# Side-chain changes in a nanobody against ethylmalonyl-CoA decarboxylase

The target was ethylmalonyl-CoA decarboxylase from Clupeocephala, possibly one domain of it: GMKMCMFMQNVLTRLLRLPLLSVALVEGSALGGGAELTTACDFRLMVPGGMIRFVHKHMGLVPGWGGAARLVRIVGSQNALKMLGGALKVDPEMGLQIGLADGVLEGSLDGSGANALLEAEQWLGCYTTGPASVIRAIKKVVVSGRELPLEVALRTERDVFGTVWGGPANLQALASKAKHK

The starting binder was a 124-residue nanobody: QVQLVESGGGLVQAGDSLRLACAASGITFDKYRMGWFRQAPGKEREYIARISAIQGVTYYADSVKGRYTISRDNAKNTAYLQMNSLKPEDTANYYCAAAAEYRRLRSVGDAEYWGQGTQVTVSS

Predicted structure:
């Protein structure tokens, strides 16, 4: 029991810390451990008919993969208690309302999932457009702000700023501004 | 009160282009999918295109794919339909539609709000 929880917590925490943007596509029911998995991505995209439900209480359990800790950070403690303590079913409307879902895709009418992947790629476009090094740097400062004490997070932010200041993307942006004016 | 007001319709020649606009009021525009439907004389209203709320994910019916482009300007609360390479069979009343961002907008029954329509007539 405890060794599985330690393993799963470590794996899911590493996923959330990757220097990549990650998205959970919730096309159907994400229950129990499946619900916990959705909290280990940067974003959650749902489709109509999808739902997220922490059913752990019905099994006499609490989340063991870090889902409770991550859920509190995503939706706040009041909503986390409604979801964990009341086994609240979170559909797309509720997901958007409480901040658990970052968007709702239309998906496939037949539930195949093929359209949802293409839709998710389009949805991510505004976050993935631009220099890859800057996108990775942005995620690093966000992760730092989420997980580290303030003084360490501010130091990390300054260090990350220093890695992109005066770099190719910054210089290219300055050159483009000069050409237009 | 929610209003969707279409404009930009008219009479054009085959091969011409036309741009329709749909100005929305009374809704939080960036929380709504926007779509275009059309109804030719004697036919049922049919889906043409739709665009998701903030991220602007676009979808098109096969009959207009490659010729039409849907877009939105959330600052102006307006959706657009650019129609290129128009054909006589594109002649129809064109309707703007809206549905909340957590819903689909693929069929007439999905729409929560409708505009009054703008006529597009394409002569041969």
């Amino acid at each position: 029991g405890m060794k599985m929880c330690m393993f799963m917590q470590n794996v899911l925490t590493r996923l959330l810390r990757l220097p990549l943007l990650s998205v959970a596509l919730v096309e159907g029911s994400a229950l129990g451990g499946g619900a916990e998995l959705t909290t280990a991505c940067d974003f959650r995209l749902m489709v109509p008919g999808g739902m997220i439900r922490f059913v752990h209480k019905h099994m006499g359990l609490v989340p063991g993969w870090g889902g409770a800790a991550r859920l509190v950070r995503i939706v706040g403690s009041q909503n986390a208690l409604k979801m964990l303590g009341g086994a609240l079913k979170v559909d797309p409307e509720m997901g958007l309302q409480i901040g658990l879902a970052d968007g709702v895709l239309e998906g496939s009418l037949d539930g195949s999932g093929a359209n949802a992947l293409l839709e998710a790629e389009q949805w991510l476009g505004c976050y993935t457009t631009g220099p890859a090094s800057v996108i990775r740097a942005i995620k690093k400062v966000v992760v730092s702000g989420r997980e580290l004490p303030l003084e360490v997070a501010l130091r990390t932010e300054r260090d990350v700023f220093g890695t992109v200041w005066g770099g190719p993307a910054n210089l290219q942006a300055l050159a483009s501004k000069a050409k237009h004016k | 009160q929610v209003q969707l007001v279409e404009s930009g319709g008219g009479l054009v020649q085959a091969g011409d282009s036309l741009r329709l606009a749909c100005a929305a009021s009374g809704i939080t525009f960036d929380k709504y999918r926007m779509g275009w439907f059309r109804q030719a004389p004697g036919k049922e209203r049919e889906y043409i295109a739709r665009i998701s709320a903030i991220q602007g994910v676009t979808y098109y019916a096969d009959s207009v794919k490659g010729r039409y482009t849907i877009s939105r300007d959330n600052a102006k609360n307006t959706a657009y339909l650019q129609m290129n390479s128009l054909k006589p069979e594109d002649t129809a009343n064109y309707y703007c539609a809206a549905a909340a961002e957590y819903r689909r907008l693929r069929s007439v029954g999905d729409a929560e709000y409708w505009g009054q329509g703008t006529q597009v007539t394409v002569s041969s």

The site comprised target loops at P48 and D102–L109, flanked by helices bearing P92–L96 and E119–Y127. Initially, binder R33 (CDR1), R50 (CDR2) and R106 (CDR3) formed salt bridges with target E106. CDR2 also lay against target E119, Q122 and W123, while CDR3 reached target P48, P92, E93 and L96.

All structures and effects are expectations from a prediction model, and real binding may differ. Each candidate was made from and compared with the best design so far, called the parent. Numbering is sequential along each chain, and residues belong to the binder unless assigned to the target.

## 1. Q55N + Y59L + E112D

The predicted effect of Q55N + Y59L + E112D on binding was favorable. In CDR2, Q55 had only rested against target W123. The shorter N55 hydrogen-bonded to that residue's backbone and to target Y127, contacting both residues. L59 gave up the tyrosine's hydrogen bond to target E119 but reached target E106, while CDR3 position 112 stayed off the interface.

R50 gained a salt bridge to target E119, and R106 lost its bridge to target E106. The new polar contacts plausibly helped, although no change was isolated. This candidate became the parent.

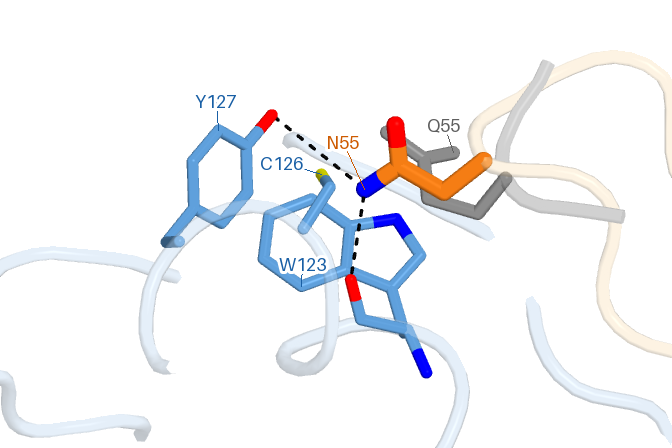
Q55N beside target W123, C126 and Y127, with the old side chain gray, the new one orange and target residues blue. Throughout, dashed lines are the polar contacts of just the one model drawn; a bond that most other predictions lack is treated as absent in the text.

## 2. V57P + L59V + Y102V

Under V57P + L59V + Y102V, predicted affinity fell sharply, and the binder could not be placed reliably. V57 had nestled among target E119, Q122 and W123, L59 against target E106 and E119, and Y102 (CDR3) against target P92 and E93. Proline may have distorted CDR2, or the valines may have been too short.

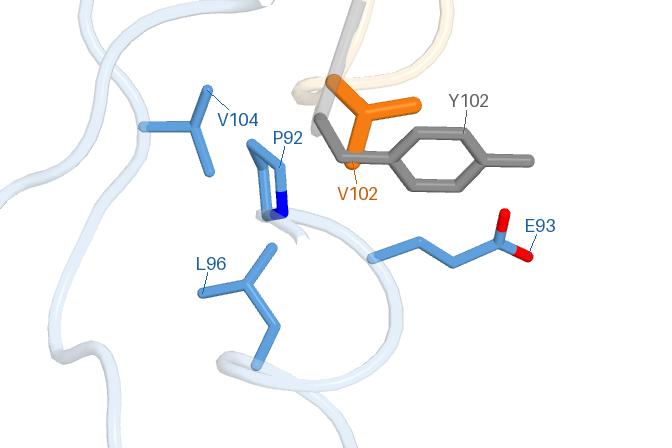
Y102V near target P92, E93, L96 and V104.

## 3. D30N

The D30N variant showed greatly reduced predicted binding and no dependable orientation. The change removed a negative charge from CDR1, but D30 had made no lasting target contact, so the interface offered no explanation.

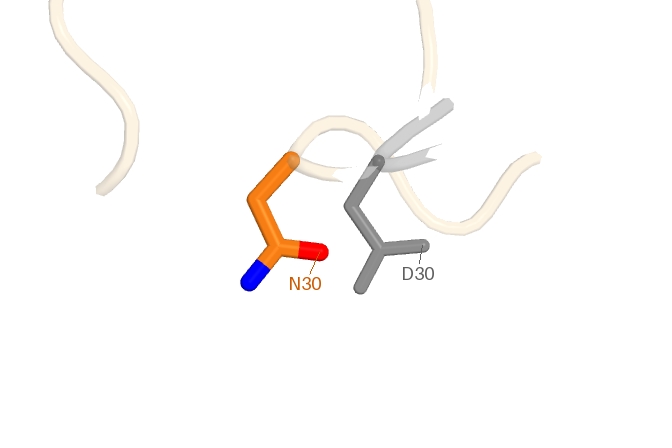
D30N, with no target residue close enough to be drawn.

## 4. R50Y + R104Y + L105A

With R50Y + R104Y + L105A, modelled recognition of the target deteriorated severely, leaving the complex unresolved. R50 had bridged target E106 and E119. In CDR3, R104 had lain against target P48, E106 and L109, and the L105 backbone had hydrogen-bonded to target E106. Removing positive charge from this acidic patch was a plausible but unproven cause.

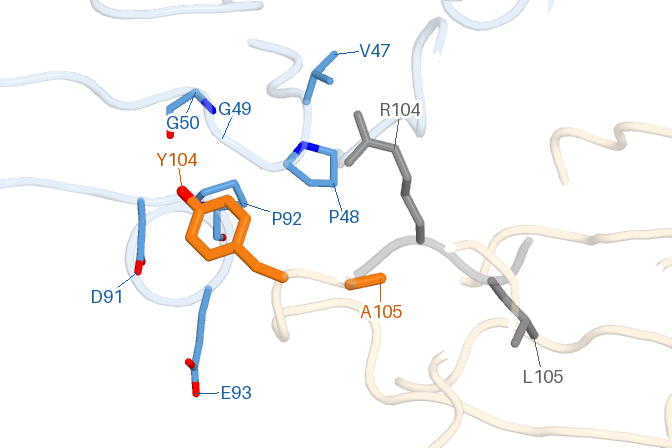
R104Y + L105A laid onto the parent's pose, near target V47–G50 and D91–E93.

## 5. D30N + S52T + G56N

The expected effect of D30N + S52T + G56N on affinity was beneficial. N30 remained off the interface. In CDR2, T52 grazed target V104, which serine had not steadily touched, and N56 brushed target Q122 as glycine had. R50 and L59 lost some packing, and D110 approached the like-charged target E106.

These contacts did not explain the gain. D30N had fared badly alone, so its effect apparently depended on context. This candidate became the parent.

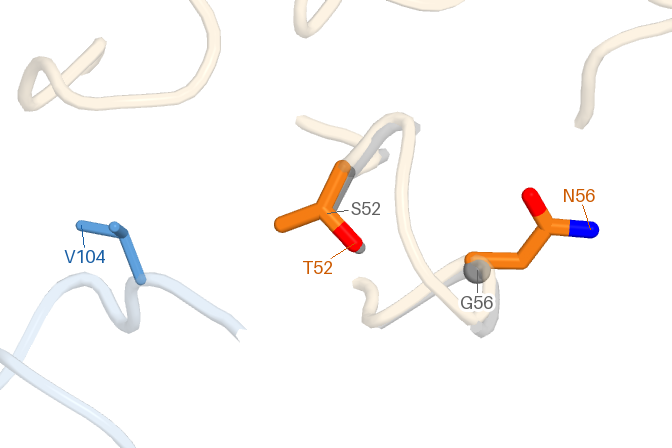
G56N and S52T, with target V104.

## 6. R33Q + Y102R + L105V

The predicted effect of R33Q + Y102R + L105V on binding was strongly detrimental, and no trustworthy complex emerged. R33 had joined a salt bridge to target E106 with a hydrogen bond to the target V104 backbone, and neutral glutamine cannot form such a bridge. Losing the Y102 ring, or branching L105 next to its hydrogen-bonding backbone, could also have contributed.

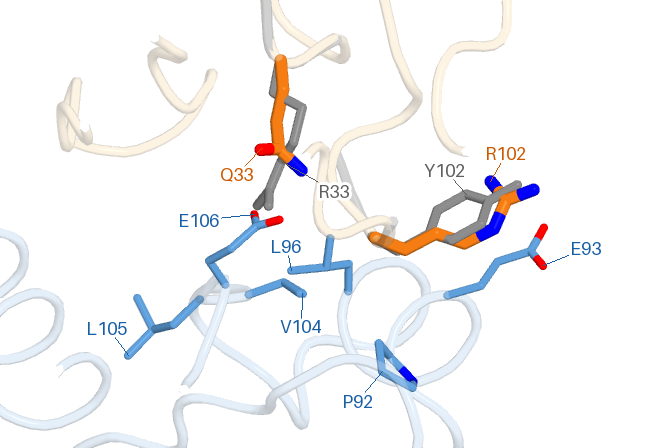
Y102R and R33Q laid onto the parent's pose, near target P92, E93, L96 and V104–E106.

## 7. I54L

Under I54L, computed affinity held about steady. In CDR2, I54 had rested on target W123, whereas leucine only skimmed it, along with target L96, D102 and G103. R50 regained packing against target E106, and D110 moved away from that residue. The position apparently tolerated either isomer, and the parent was retained.

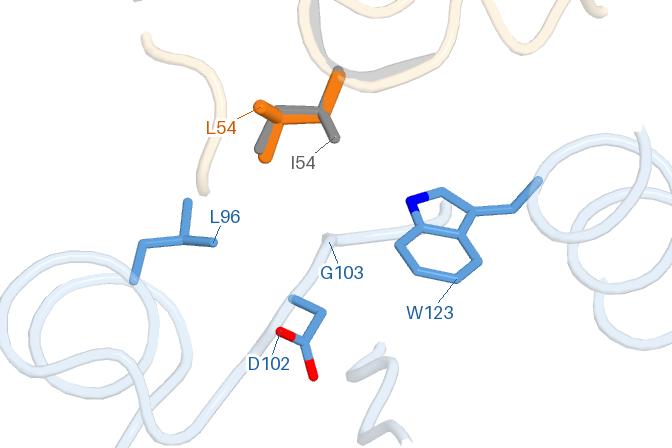
I54L among target L96, D102, G103 and W123.

## 8. N55G + L59Y + E101Y

The N55G + L59Y + E101Y variant showed much weaker predicted binding. Glycine abandoned N55's hydrogen bonds to target W123 and Y127, although N56 took over the bond to the former. Y59 added hydrogen bonds to target E119 and the target E106 backbone, and Y101 (CDR3) met target L96 as glutamate had. R50 lost its bridge to target E119, and I54 its packing on target W123. The losses along CDR2 may have outweighed the new bonds.

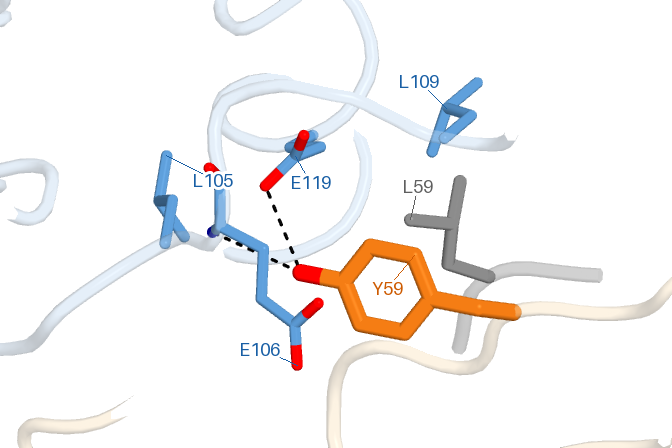
L59Y beside target L105, E106, L109 and E119.

## 9. R33L + N55K + Y102F

With R33L + N55K + Y102F, predicted recognition deteriorated greatly, and the binder's position became uncertain. Leucine could not reproduce R33's polar contacts with target V104 and E106. Lysine replaced the compact amide beside target W123 and Y127, and phenylalanine removed a hydroxyl near target P92 and E93. Their separate costs remained unknown.

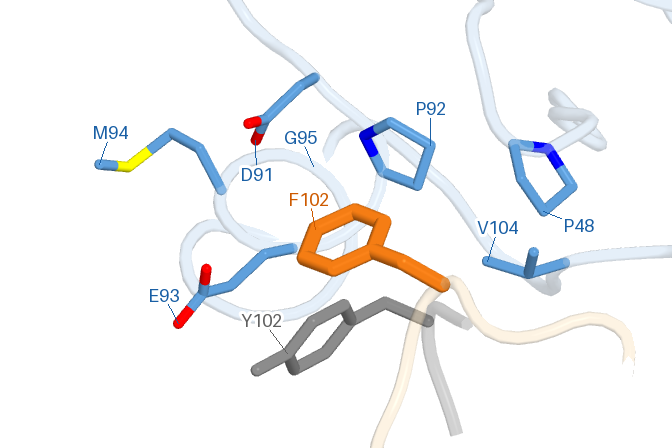
Y102F laid onto the parent's pose, near target P48, D91–G95 and V104.

## 10. V57A + R104K + L105F

The expected effect of V57A + R104K + L105F on affinity was severely detrimental, with no credible binding arrangement. Lysine preserved the charge with which R104 now bridged target E106, but this did not suffice. Alanine may have left a gap beside target Q122 and W123, or the bulkier F105 may have displaced the CDR3 backbone from target E106.

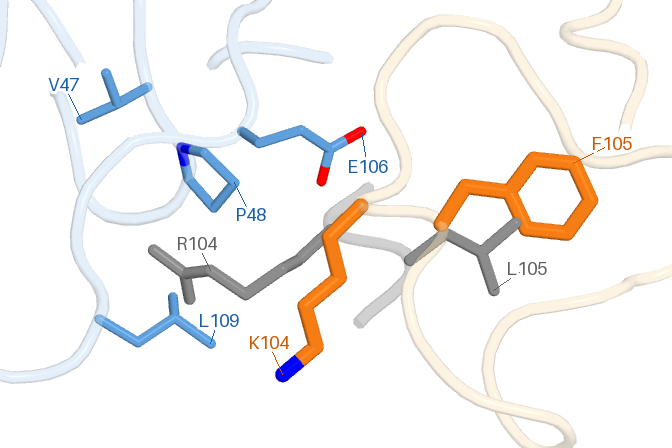
R104K + L105F near target V47, P48, E106 and L109.

## 11. R104H

The predicted effect of R104H on binding was favorable. Histidine still lay against target P48 and E106, exchanged the salt bridge for a hydrogen bond and no longer reached target L109. V57 gained contact with target L105, R50 packed against target E106 and D110 withdrew from it, while I54 loosened from target W123. A compact polar ring may have let the loops seat better, with no need for a full positive charge. This candidate became the parent.

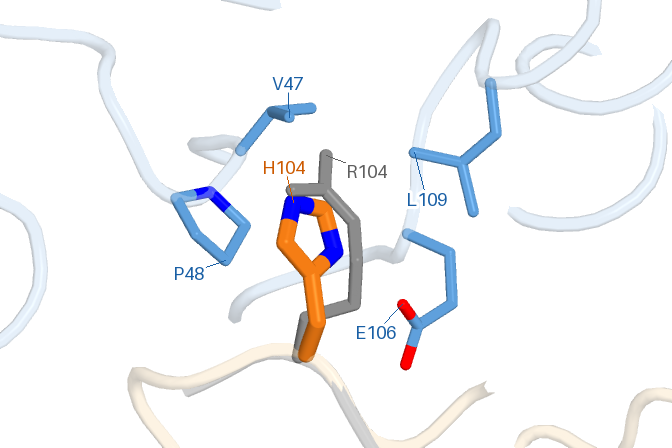
R104H beside target V47, P48, E106 and L109.

## 12. T52L

Under T52L, modelled affinity dropped steeply. Threonine had only grazed target V104, whereas leucine pressed against target L105. N55 and L59 gained packing, but V57 lost its contact with target L105 and R50 its bridge to target E119. The larger side chain probably displaced more useful neighbors.

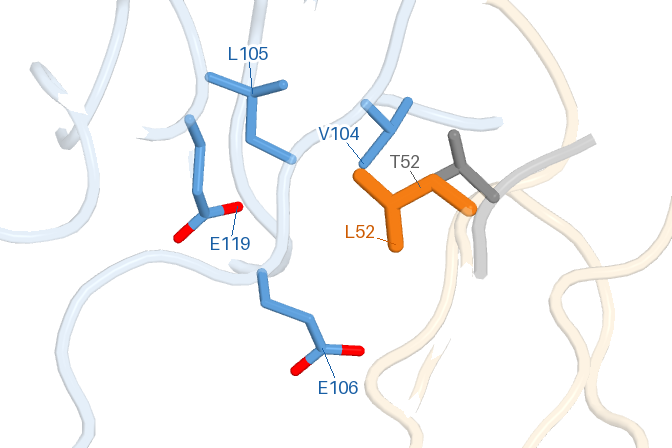
T52L near target V104–E106 and E119.

## 13. H104L

The H104L variant showed reduced predicted binding. Leucine preserved the packing on target P48 and E106 but could not hydrogen-bond to the latter. Y102 shifted from target P92 to target L96, and framework Y47 reached target L109. The decline suggested that histidine's polar contact mattered in addition to its shape.

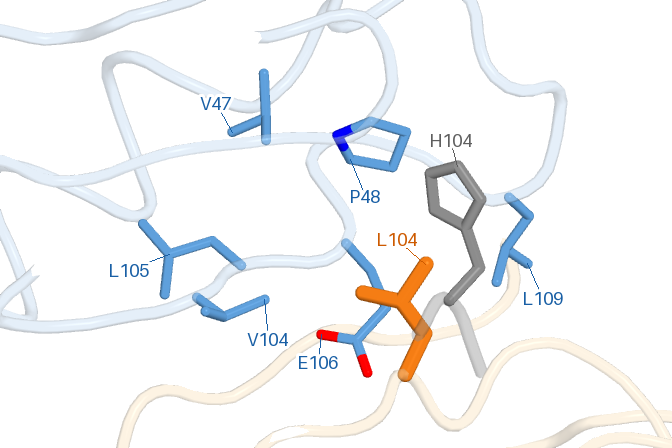
H104L near target V47, P48, V104–E106 and L109.

## 14. V57W

With V57W, expected recognition deteriorated drastically, and the model found no convincing fit. Valine had sat among target L105, E119, Q122 and W123, a space probably too tight for an indole ring.

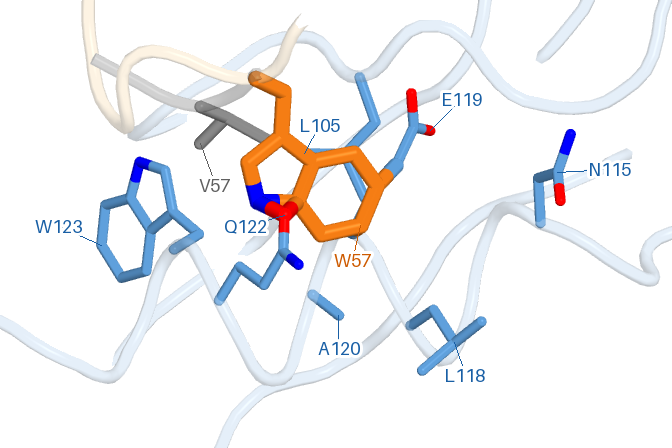
V57W near target L105, N115, L118–A120, Q122 and W123.

## 15. I54M + Y102F + H104P

The expected effect of I54M + Y102F + H104P on affinity was strongly detrimental. M54 kept only a glancing contact with target W123, and F102 traded target P92 for target L96. Proline retained packing on target P48 and E106 but lost the hydrogen bond, as leucine had. The decline was larger here, perhaps through a constrained CDR3 backbone or the other changes.

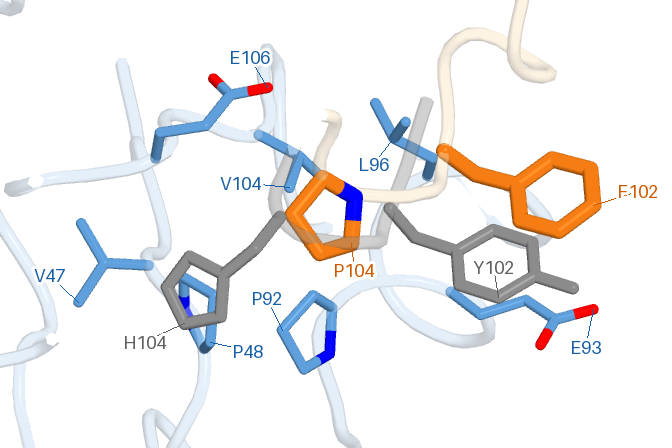
Y102F and H104P near target V47, P48, P92, E93, L96, V104 and E106.

## 16. L59E

The predicted effect of L59E on binding was highly detrimental, and the binder had no well-defined placement. Leucine had rested against target E106, with target E119 nearby, so the added carboxylate was probably repelled.

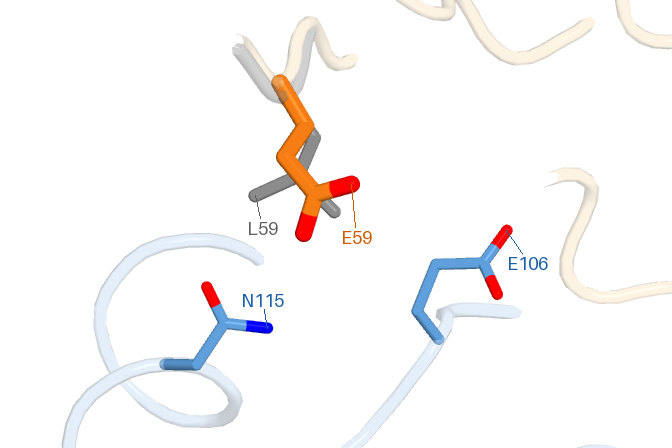
L59E laid onto the parent's pose, near target E106 and N115.

## The resulting design

Candidate 11 was the best overall, carrying D30N + S52T + Q55N + G56N + Y59L + R104H + E112D. It was predicted to bind far better than the starting nanobody, with a confidently modelled interface.

Its sequence was: QVQLVESGGGLVQAGDSLRLACAASGITFNKYRMGWFRQAPGKEREYIARITAINNVTLYADSVKGRYTISRDNAKNTAYLQMNSLKPEDTANYYCAAAAEYRHLRSVGDADYWGQGTQVTVSS

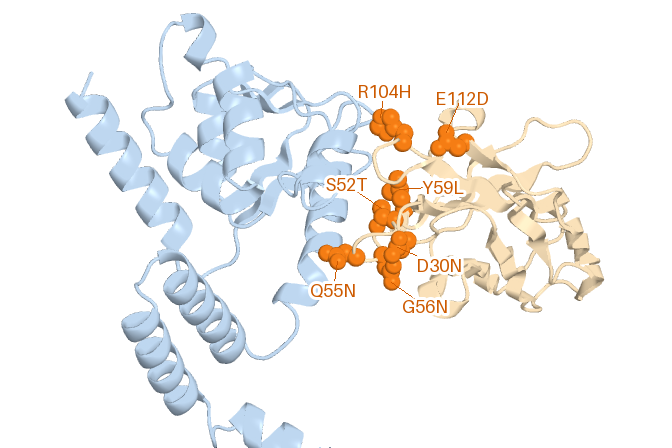
The final complex, with the target pale blue, the binder pale orange and side chains that differ from the start as orange spheres.

## What the predictions favored

The modelled interface centered on target E106. The predictions favored arginines at binder positions 33 and 50 to pair with it, the latter also reaching target E119, although neither was replaced in isolation. At position 104 they preferred hydrogen-bonding histidine to arginine or leucine, with the backbone of binder L105 also engaging target E106.

Against the helix bearing target W123, the favored arrangement was compact: asparagine at 55 for hydrogen bonds, valine at 57 for packing, and isoleucine or leucine at 54. Binder Y102 covered target P92 and E93, and every candidate replacing it fared poorly, though always alongside other changes.

The clearest features to avoid were bulk at positions 52 and 57, negative charge at 59, and a side chain unable to hydrogen-bond at 104.